A binder for this site on a bacterial RES domain-containing protein had to solve a problem of mixed chemistry. Aromatic and aliphatic side chains lay among charged and polar ones, across helices, strands and loops, so covering the greasy patches risked stripping water from groups that would then need new partners.

Target sequence: MRVWRICRKPYVDIALDGIGGMYTSGRWHIKGHPIVYTATSAALAALEVLVHVDPLTAPTDLRLLAIEIPDDLTTEVLEPVTLPEDWHSVPAPASLQALGSSWLTSGRTAALNVPSAVITVERNFLLNPRHPEAQKIRIISDEAFTFDTRLL

Starting binder, a 65-residue minibinder: MPFSEEFYDEKEEQFEEKFERQGPEGAERFRKLSKEKKRKLQDIYFMQLSGDGEFDAEELLEAVE

Predicted starting complex, target first:
């Protein structure tokens, strides 16, 4: 299956290493946990970035990565009904950060399929770069990306 | 085109405003950073854009201090 990630050009070669998770927390992880955030469509990947980007501060060297995940990659699925009511809040609830970090440290699956807080009927895939199966995940395309000016 | 020193310098004011929104102490710590550390902080911030994390002054400052 195919998932999508946007990153800056200098970081393409390490885009699957999850190094940003060592420095900062996200919705599904606490700082100090390598993790890769991907979206199930290129459009969703763009929206996930857009909600955090000021047009004046937007990087000019963005890359859109297509990532191939084997269909048999171990995956845990979380549905909104099993999550706290505030799972999609801004800022992200500490309970989600703890849940995702517990999944990472457990090593029980290579991927976690989660709802998007941006488009709640759509899905994001969280990848554990320290899981043994992470070696099966491949970047299959890398293209320059710019937001359409009507979005900014 | 690769980012220039001018790009990072142009973004510095906008980052200072982001720090000010979270409090004067964080903004002062950012202003006292060397140019190199300010640029590293900006790079770390841009690494996490897909992670759906909020701008967190303390995490970013700790990453470069």
């Amino acid at each position: 299956m195919r998932v999508w990630r946007i990153c800056r050009k200098p970081y393409v070669d390490i885009a699957l290493d999850g190094i940003g998770g060592m420095y900062t927390s996200g919705r599904w992880h606490i700082k100090g946990h390598p993790i890769v955030y991907t979206a199930t469509s290129a459009a969703l990947a763009a929206l996930e970035v857009l909600v955090h980007v000021d047009p004046l501060t937007a990087p000019t060297d963005l890359r859109l990565l297509a990532i191939e995940i084997p269909d048999d990659l171990t995956t845990e699925v979380l549905e909104p009904v099993t999550l706290p009511e505030d799972w999609h809040s801004v800022p992200a609830p500490a309970s989600l950060q703890a849940l995702g970090s517990s999944w990472l440290t457990s090593g029980r699956t290579a991927a976690l399929n989660v709802p998007s807080a941006v488009i709640t009927v759509e899905r994001n895939f969280l990848l554990n770069p320290r899981h043994p199966e992470a070696q099966k995940i491949r970047i299959i395309s890398d293209e320059a990306f710019t937001f359409d000016t009507r979005l900014l | 085109m690769p980012f220039s020193e001018e790009f990072y310098d142009e973004k510095e004011e906008q980052f200072e405003e982001k720090f000010e929104r979270q409090g004067p102490e964080g903004a002062e710590r950012f202003r006292k950073l060397s140019k190199e550390k300010k640029r590293k902080l900006q790079d770390i911030y841009f690494m996490q854009l897909s992670g759906d994390g909020e701008f967190d002054a303390e995490e970013l400052l700790e990453a470069v201090e």

All structures and outcomes here were computed, and none was confirmed by experiment.

With p.Leu49Ile + p.Asp52Leu + p.Glu62His in place, the binder was predicted to underperform the starting design, the first incumbent. Binder Leu49, in helix 3, had rested against target Val49 and Pro59. Loop residue Asp52 had formed a salt bridge with target Arg27, and Glu62, in helix 4, another with target Lys31. The variant could not be placed reliably on the target. Removing those charges may have hurt, but the substitutions could not be judged separately.

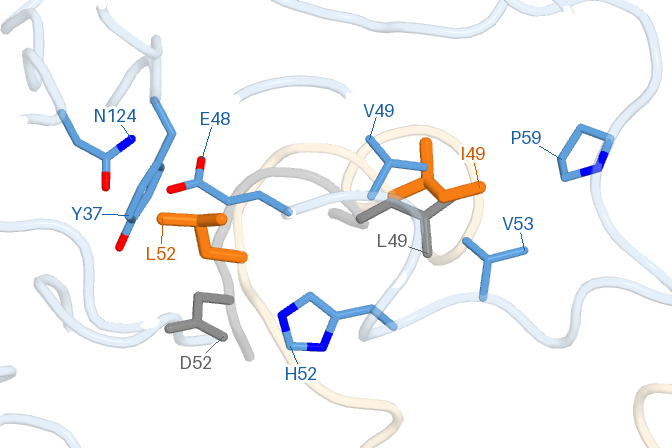
Close-up of p.Asp52Leu and p.Leu49Ile with target Glu48, Val49, His52 and Pro59, showing old side chains in gray, new ones in orange and target residues in blue. Throughout, dashed lines are the polar contacts of just the one model drawn; some don't hold up in repeat predictions, and the text doesn't count them.

In the event of p.Asp43Ile, affinity was expected to decrease. Binder Asp43, in helix 3, had paired with target Arg8, and no dependable complex emerged without it. Isoleucine offers nothing to a guanidinium group, which suggested that this position needed a polar side chain.

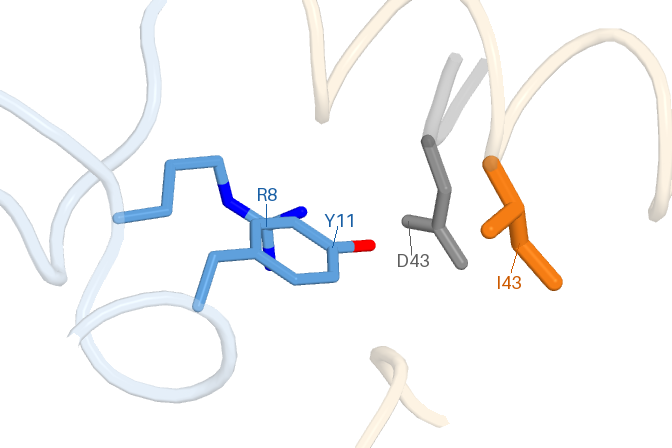
The p.Asp43Ile substitution with target Arg8 and Tyr11.

In silico, p.Pro2Tyr + p.Asp52Trp raised affinity, and this design became the incumbent. In the binder's N-terminal loop, Pro2 had made no lasting contact, whereas Tyr2 lay against target Pro10, Tyr11 and Ile14, and neighbouring Phe3 also reached target Pro10 and Tyr11. Binder Asp52, despite its salt bridge, had sat near the like charge of target Glu48. The tryptophan nestled among target Tyr37, Thr38, Ala39, Glu48, Val49 and Asn124, with a backbone hydrogen bond to target His52. Either new ring could have helped by burying more surface.

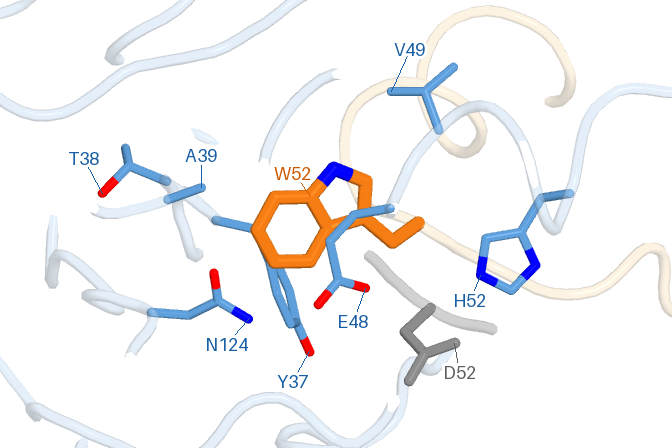
The p.Asp52Trp substitution with target Tyr37, Thr38, Ala39, Glu48, Val49, His52 and Asn124.

The p.Phe15Ser + p.Glu17Val + p.Ser50Thr mutant honestly looked like a large setback in the prediction. In binder helix 1, Phe15 had no consistent partner on the target, while Glu17 touched target Leu56. Ser50, in helix 3, had made a backbone hydrogen bond to target Arg5 and sat against target Cys7. An added methyl might have crowded that strand, but without a trustworthy binding mode this remained a guess.

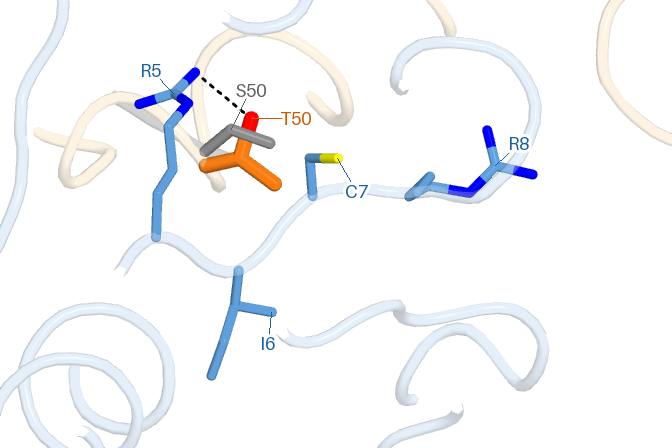
The p.Ser50Thr substitution with target Arg5, Ile6, Cys7 and Arg8.

Next came p.Gln48Phe + p.Trp52Arg: a far worse binder, as modelled, with no settled placement. Binder Gln48, in helix 3, had leaned on target Thr24, and Trp52 had occupied the pocket beside target Tyr37. Arginine might in principle have paired with target Glu48, but nothing suggested that this made up for the missing indole and amide.

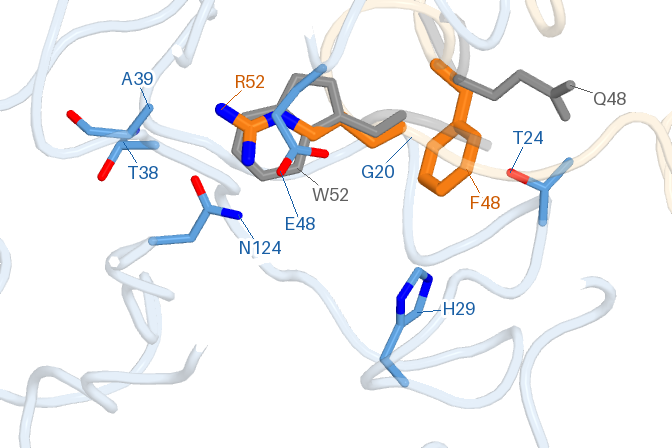
The p.Trp52Arg and p.Gln48Phe substitutions with target Thr24, Thr38, Glu48 and Asn124.

In our computational screen, p.Met47Phe + p.Leu49Ala + p.Gly53Arg was predicted to weaken binding greatly. In binder helix 3, Met47 had contacted target Tyr11, and Leu49 target Val49, His52 and Pro59, while Gly53 in the following loop only grazed target His52. No credible complex resulted. Alanine probably left hydrophobic surface uncovered, and either of the larger side chains could have added strain.

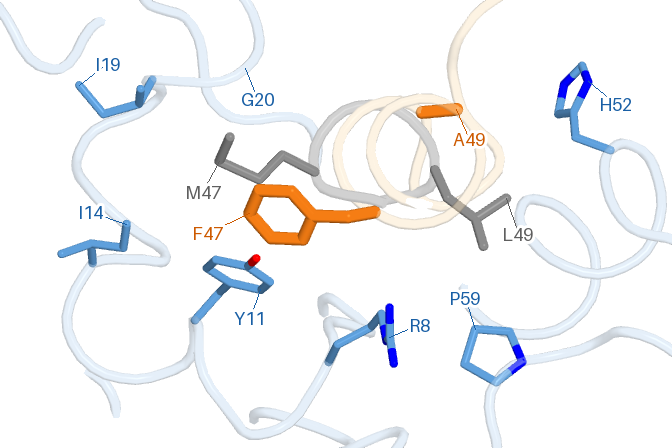
The p.Met47Phe and p.Leu49Ala substitutions with target Tyr11, His52 and Pro59.

With p.Trp52Leu in place, the modelled binder fell far short of the incumbent and had no clear position on the target. This step isolated the tryptophan. Hydrophobicity alone was apparently insufficient, perhaps because a short, branched side chain could not span the pocket from target Tyr37 to Asn124 as the flat indole had.

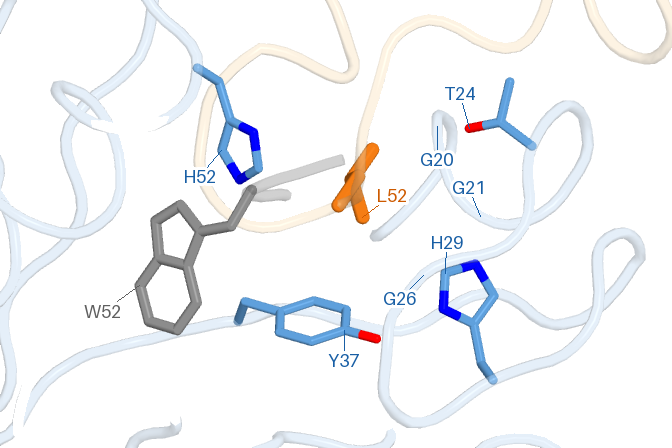
The p.Trp52Leu substitution with target Thr24, His29, Tyr37 and His52.

Given p.Gln48Lys + p.Trp52Gly, affinity was expected to fall. Binder Lys48 kept the contact with target Thr24 and added a hydrogen bond to the backbone of target Ser25. Gly52, however, merely brushed target His52, and the vacated pocket probably cost more than the new bond returned.

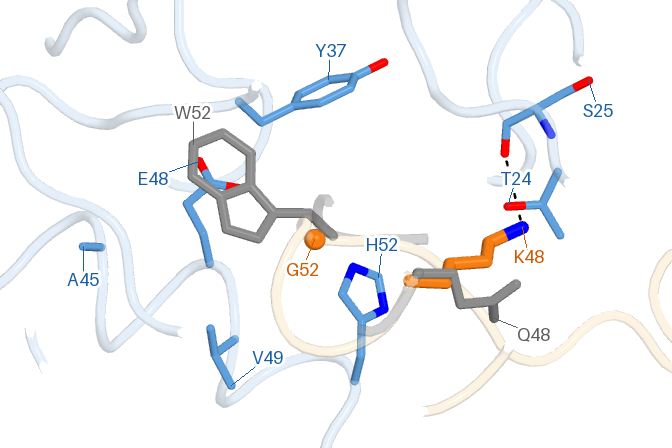
The p.Trp52Gly and p.Gln48Lys substitutions with target Thr24, Ser25, Tyr37 and His52.

In silico, p.Trp52Met lowered affinity sharply. No reliable arrangement replaced the indole's contacts around target Tyr37 and Glu48. Methionine is long and adaptable, so its failure suggested that the breadth and rigidity of the ring mattered.

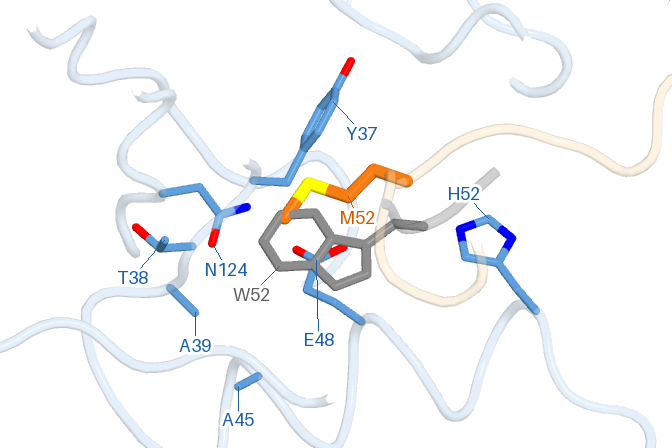
The p.Trp52Met substitution with target Tyr37, Ala39, Glu48 and Asn124.

The p.Phe46Tyr + p.Trp52Ile mutant frankly looked like a move backward in the calculation. Binder Tyr46, in helix 3, met target Arg8 and Tyr11 just as phenylalanine had. Of the pocket residues, Ile52 reached only target Tyr37, and binder Ser50 lost touch with target Cys7. Poorer filling of the pocket seemed the likelier cause.

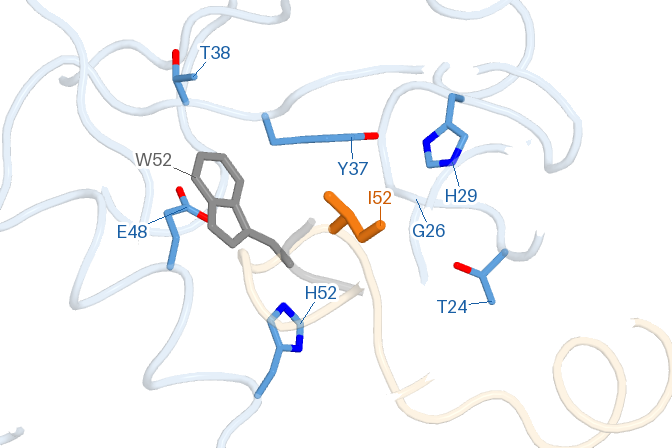
The p.Trp52Ile substitution with target Tyr37, Thr38, Glu48 and His52.

Then came p.Phe3Glu + p.Lys40Arg + p.Leu49Phe: a worse binder, by prediction. Binder Glu3 gained a salt bridge to target Arg8, but gave up the ring's contacts with target Pro10 and Tyr11 and approached the like charge of target Asp61. In helix 3, Arg40 hydrogen-bonded to target Tyr23, which lysine had scarcely reached, and Phe49 exchanged target His52 for Val53 and Leu62. The trade at binder position 3 may have outweighed these new contacts, although it was not tested alone.

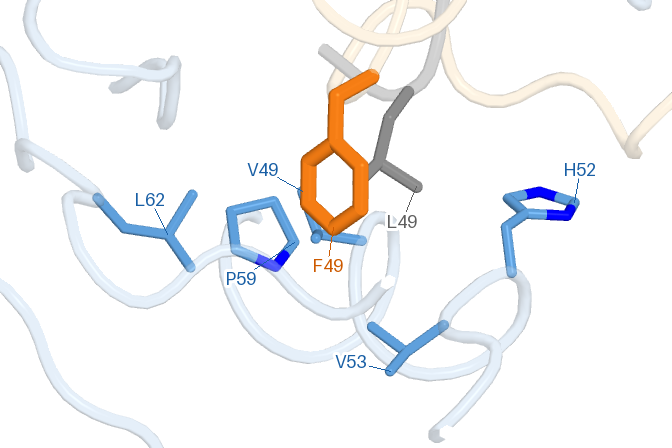
The p.Leu49Phe substitution with target Val49, His52, Val53, Pro59 and Leu62.

In our screen, p.Phe15Leu + p.Met47His was predicted to weaken binding severely, leaving no convincing complex. Binder Met47 had lain against target Tyr11, where a more polar imidazole may have fitted badly. Binder Phe15 had no persistent target contact, so any effect there could have come through the binder's own fold.

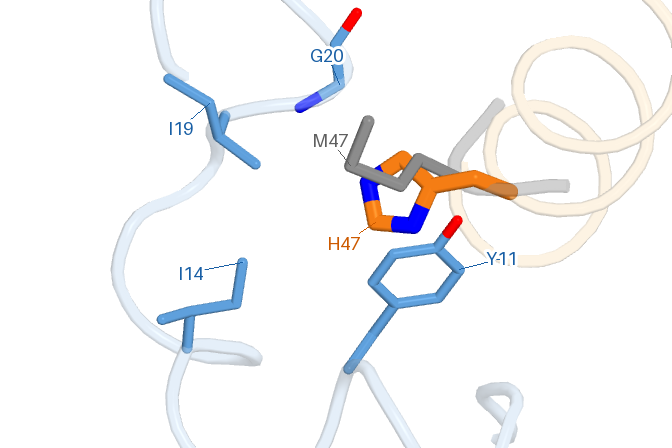
The p.Met47His substitution with target Tyr11, Ile14, Ile19 and Gly20.

With p.Arg21Glu + p.Phe46Tyr + p.Trp52Asp in place, the binder was computed to roughly match the incumbent, which was retained. Glu21, in binder helix 1, lost arginine's salt bridge to target Asp54, while Tyr46 stayed against target Arg8 and Tyr11. Binder Asp52 touched target Tyr37 and made a main-chain hydrogen bond with target Arg27. The contacts did not explain why so much lost packing was tolerated, and the result cautioned against crediting the earlier gain to tryptophan alone.

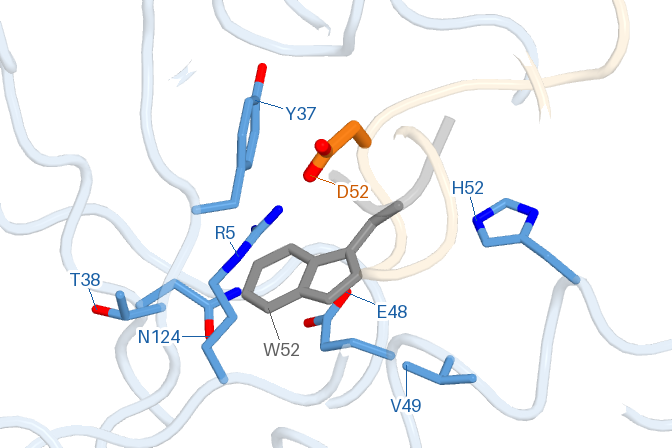
The p.Trp52Asp substitution with target Tyr37, Glu48, His52 and Asn124.

In the event of p.Gln14Asn + p.Ala63Leu, affinity was expected to drop. Gln14, in binder helix 1, had covered target Leu56 and Thr57. The shorter asparagine kept only Leu56, hydrogen-bonding to its backbone. In helix 4, Leu63 met target Tyr23 as alanine had, but binder Glu59 lost its hydrogen bonds to target Ser25, so the extra bulk may have shifted that helix.

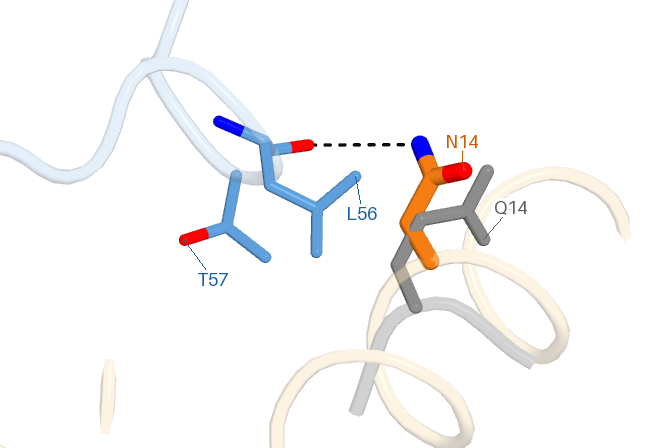
The p.Gln14Asn substitution with target Leu56 and Thr57.

In silico, p.Gln14Leu + p.Phe46Tyr + p.Leu60Phe raised affinity, and all three substitutions passed into the incumbent. Binder Leu14 let go of target Thr57 but gave target Leu56 an aliphatic partner. Tyr46 preserved the contacts with target Arg8 and Tyr11, and Phe60, in helix 4, settled onto target Thr24, which leucine had only skimmed. Binder Lys40 and Tyr45 also came to rest on target Tyr23 and Thr57, respectively. Closer packing plausibly explained the gain, though no single substitution could claim it.

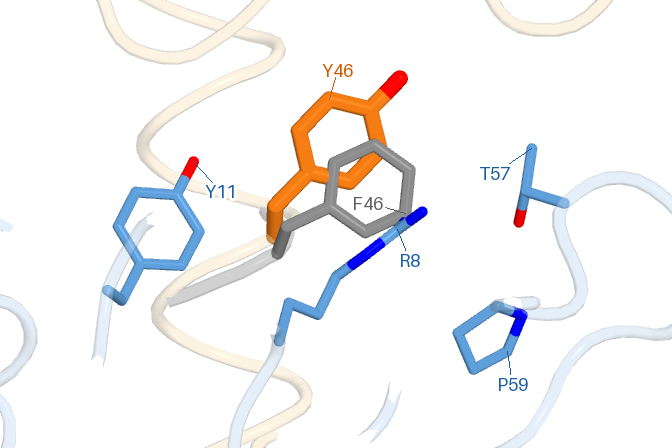
The p.Phe46Tyr substitution with target Arg8, Tyr11, Thr57 and Pro59.

The p.Phe3Leu + p.Arg21Phe + p.Trp52His mutant honestly looked much worse in the prediction. Binder Leu3 still covered target Pro10 and Tyr11, but Phe21 forfeited the salt bridge to target Asp54 and hardly reached target Leu56. The new histidine made a main-chain hydrogen bond with target Arg27, yet contacted only Tyr37 and Glu48 in the target's pocket. Both the smaller ring and the lost charge probably contributed.

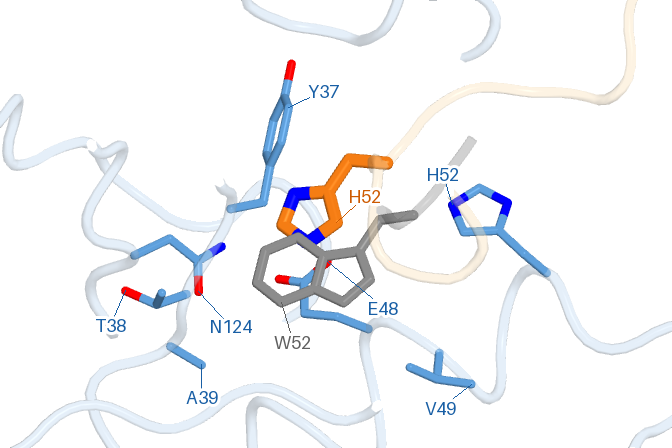
The p.Trp52His substitution with target Tyr37, Glu48, Val49 and Asn124.

After that came p.Glu17Thr + p.Trp52Leu: a far weaker binder, as computed. Binder Thr17 lost glutamate's contact with target Leu56, and Leu52 held on only to target His52. The unfilled pocket was the likely culprit, since leucine there had already fared very poorly by itself.

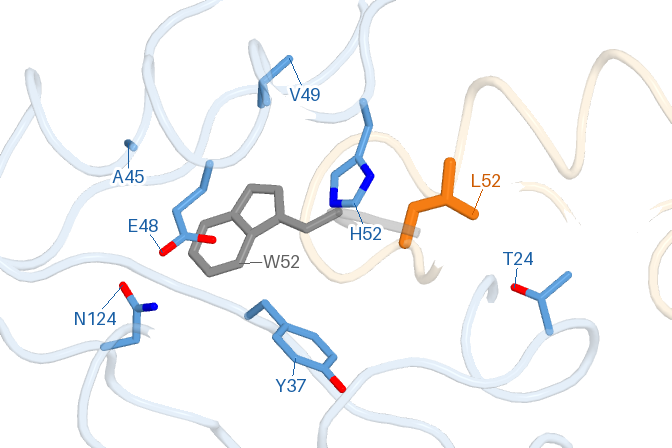
The p.Trp52Leu substitution with target Tyr37, Glu48, Val49 and His52.

In our computational screen, p.Gly51Asp was predicted to strengthen binding greatly, and it joined the incumbent. At the end of binder helix 3, glycine had only glanced off target Arg5 and Tyr37. Aspartate formed a salt bridge with that arginine and lay against the tyrosine ring. Elsewhere, binder Tyr46 gained a hydrogen bond to the backbone of target Thr57, while binder Glu62 lost its bridge to target Lys31. The gain belonged to this one substitution, most likely because it placed a carboxylate beside an available positive charge.

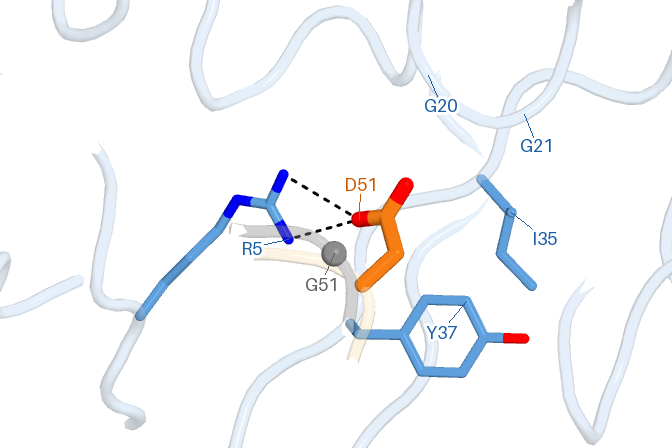
The p.Gly51Asp substitution with target Arg5, Ile35 and Tyr37.

The best design overall thus carried p.Pro2Tyr + p.Gln14Leu + p.Phe46Tyr + p.Gly51Asp + p.Asp52Trp + p.Leu60Phe. It was predicted to bind far better than the starting design, with a confidently modelled interface.

Final sequence: MYFSEEFYDEKEELFEEKFERQGPEGAERFRKLSKEKKRKLQDIYYMQLSDWGEFDAEEFLEAVE

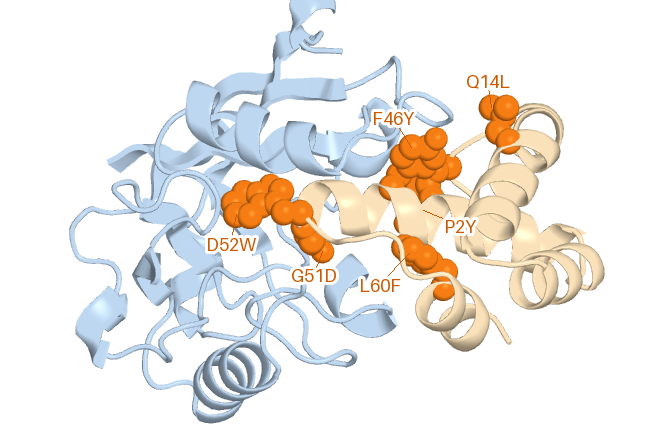
The whole final complex, with the target in pale blue, the binder in pale orange and side chains that differ from the start as orange spheres.

The predictions favored an interface centred on binder helix 3 and the loop after it. The clearest preferences were aspartate at binder position 51, facing target Arg5, and tryptophan at 52, in the pocket by target Tyr37. Aspartate also suited binder position 43 better than isoleucine. On the weaker evidence of combined substitutions, the binder did best with aromatic rings at 2, 3 and 46 around target Tyr11, leucine at 14 against target Leu56, phenylalanine at 60 against target Thr24, and its own Met47, Gln48, Leu49 and Ser50 left intact. The main thing to avoid was an aliphatic side chain at binder position 52. Designs with glycine, histidine or arginine there also lost ground, and only aspartate, alongside other substitutions, kept level with tryptophan.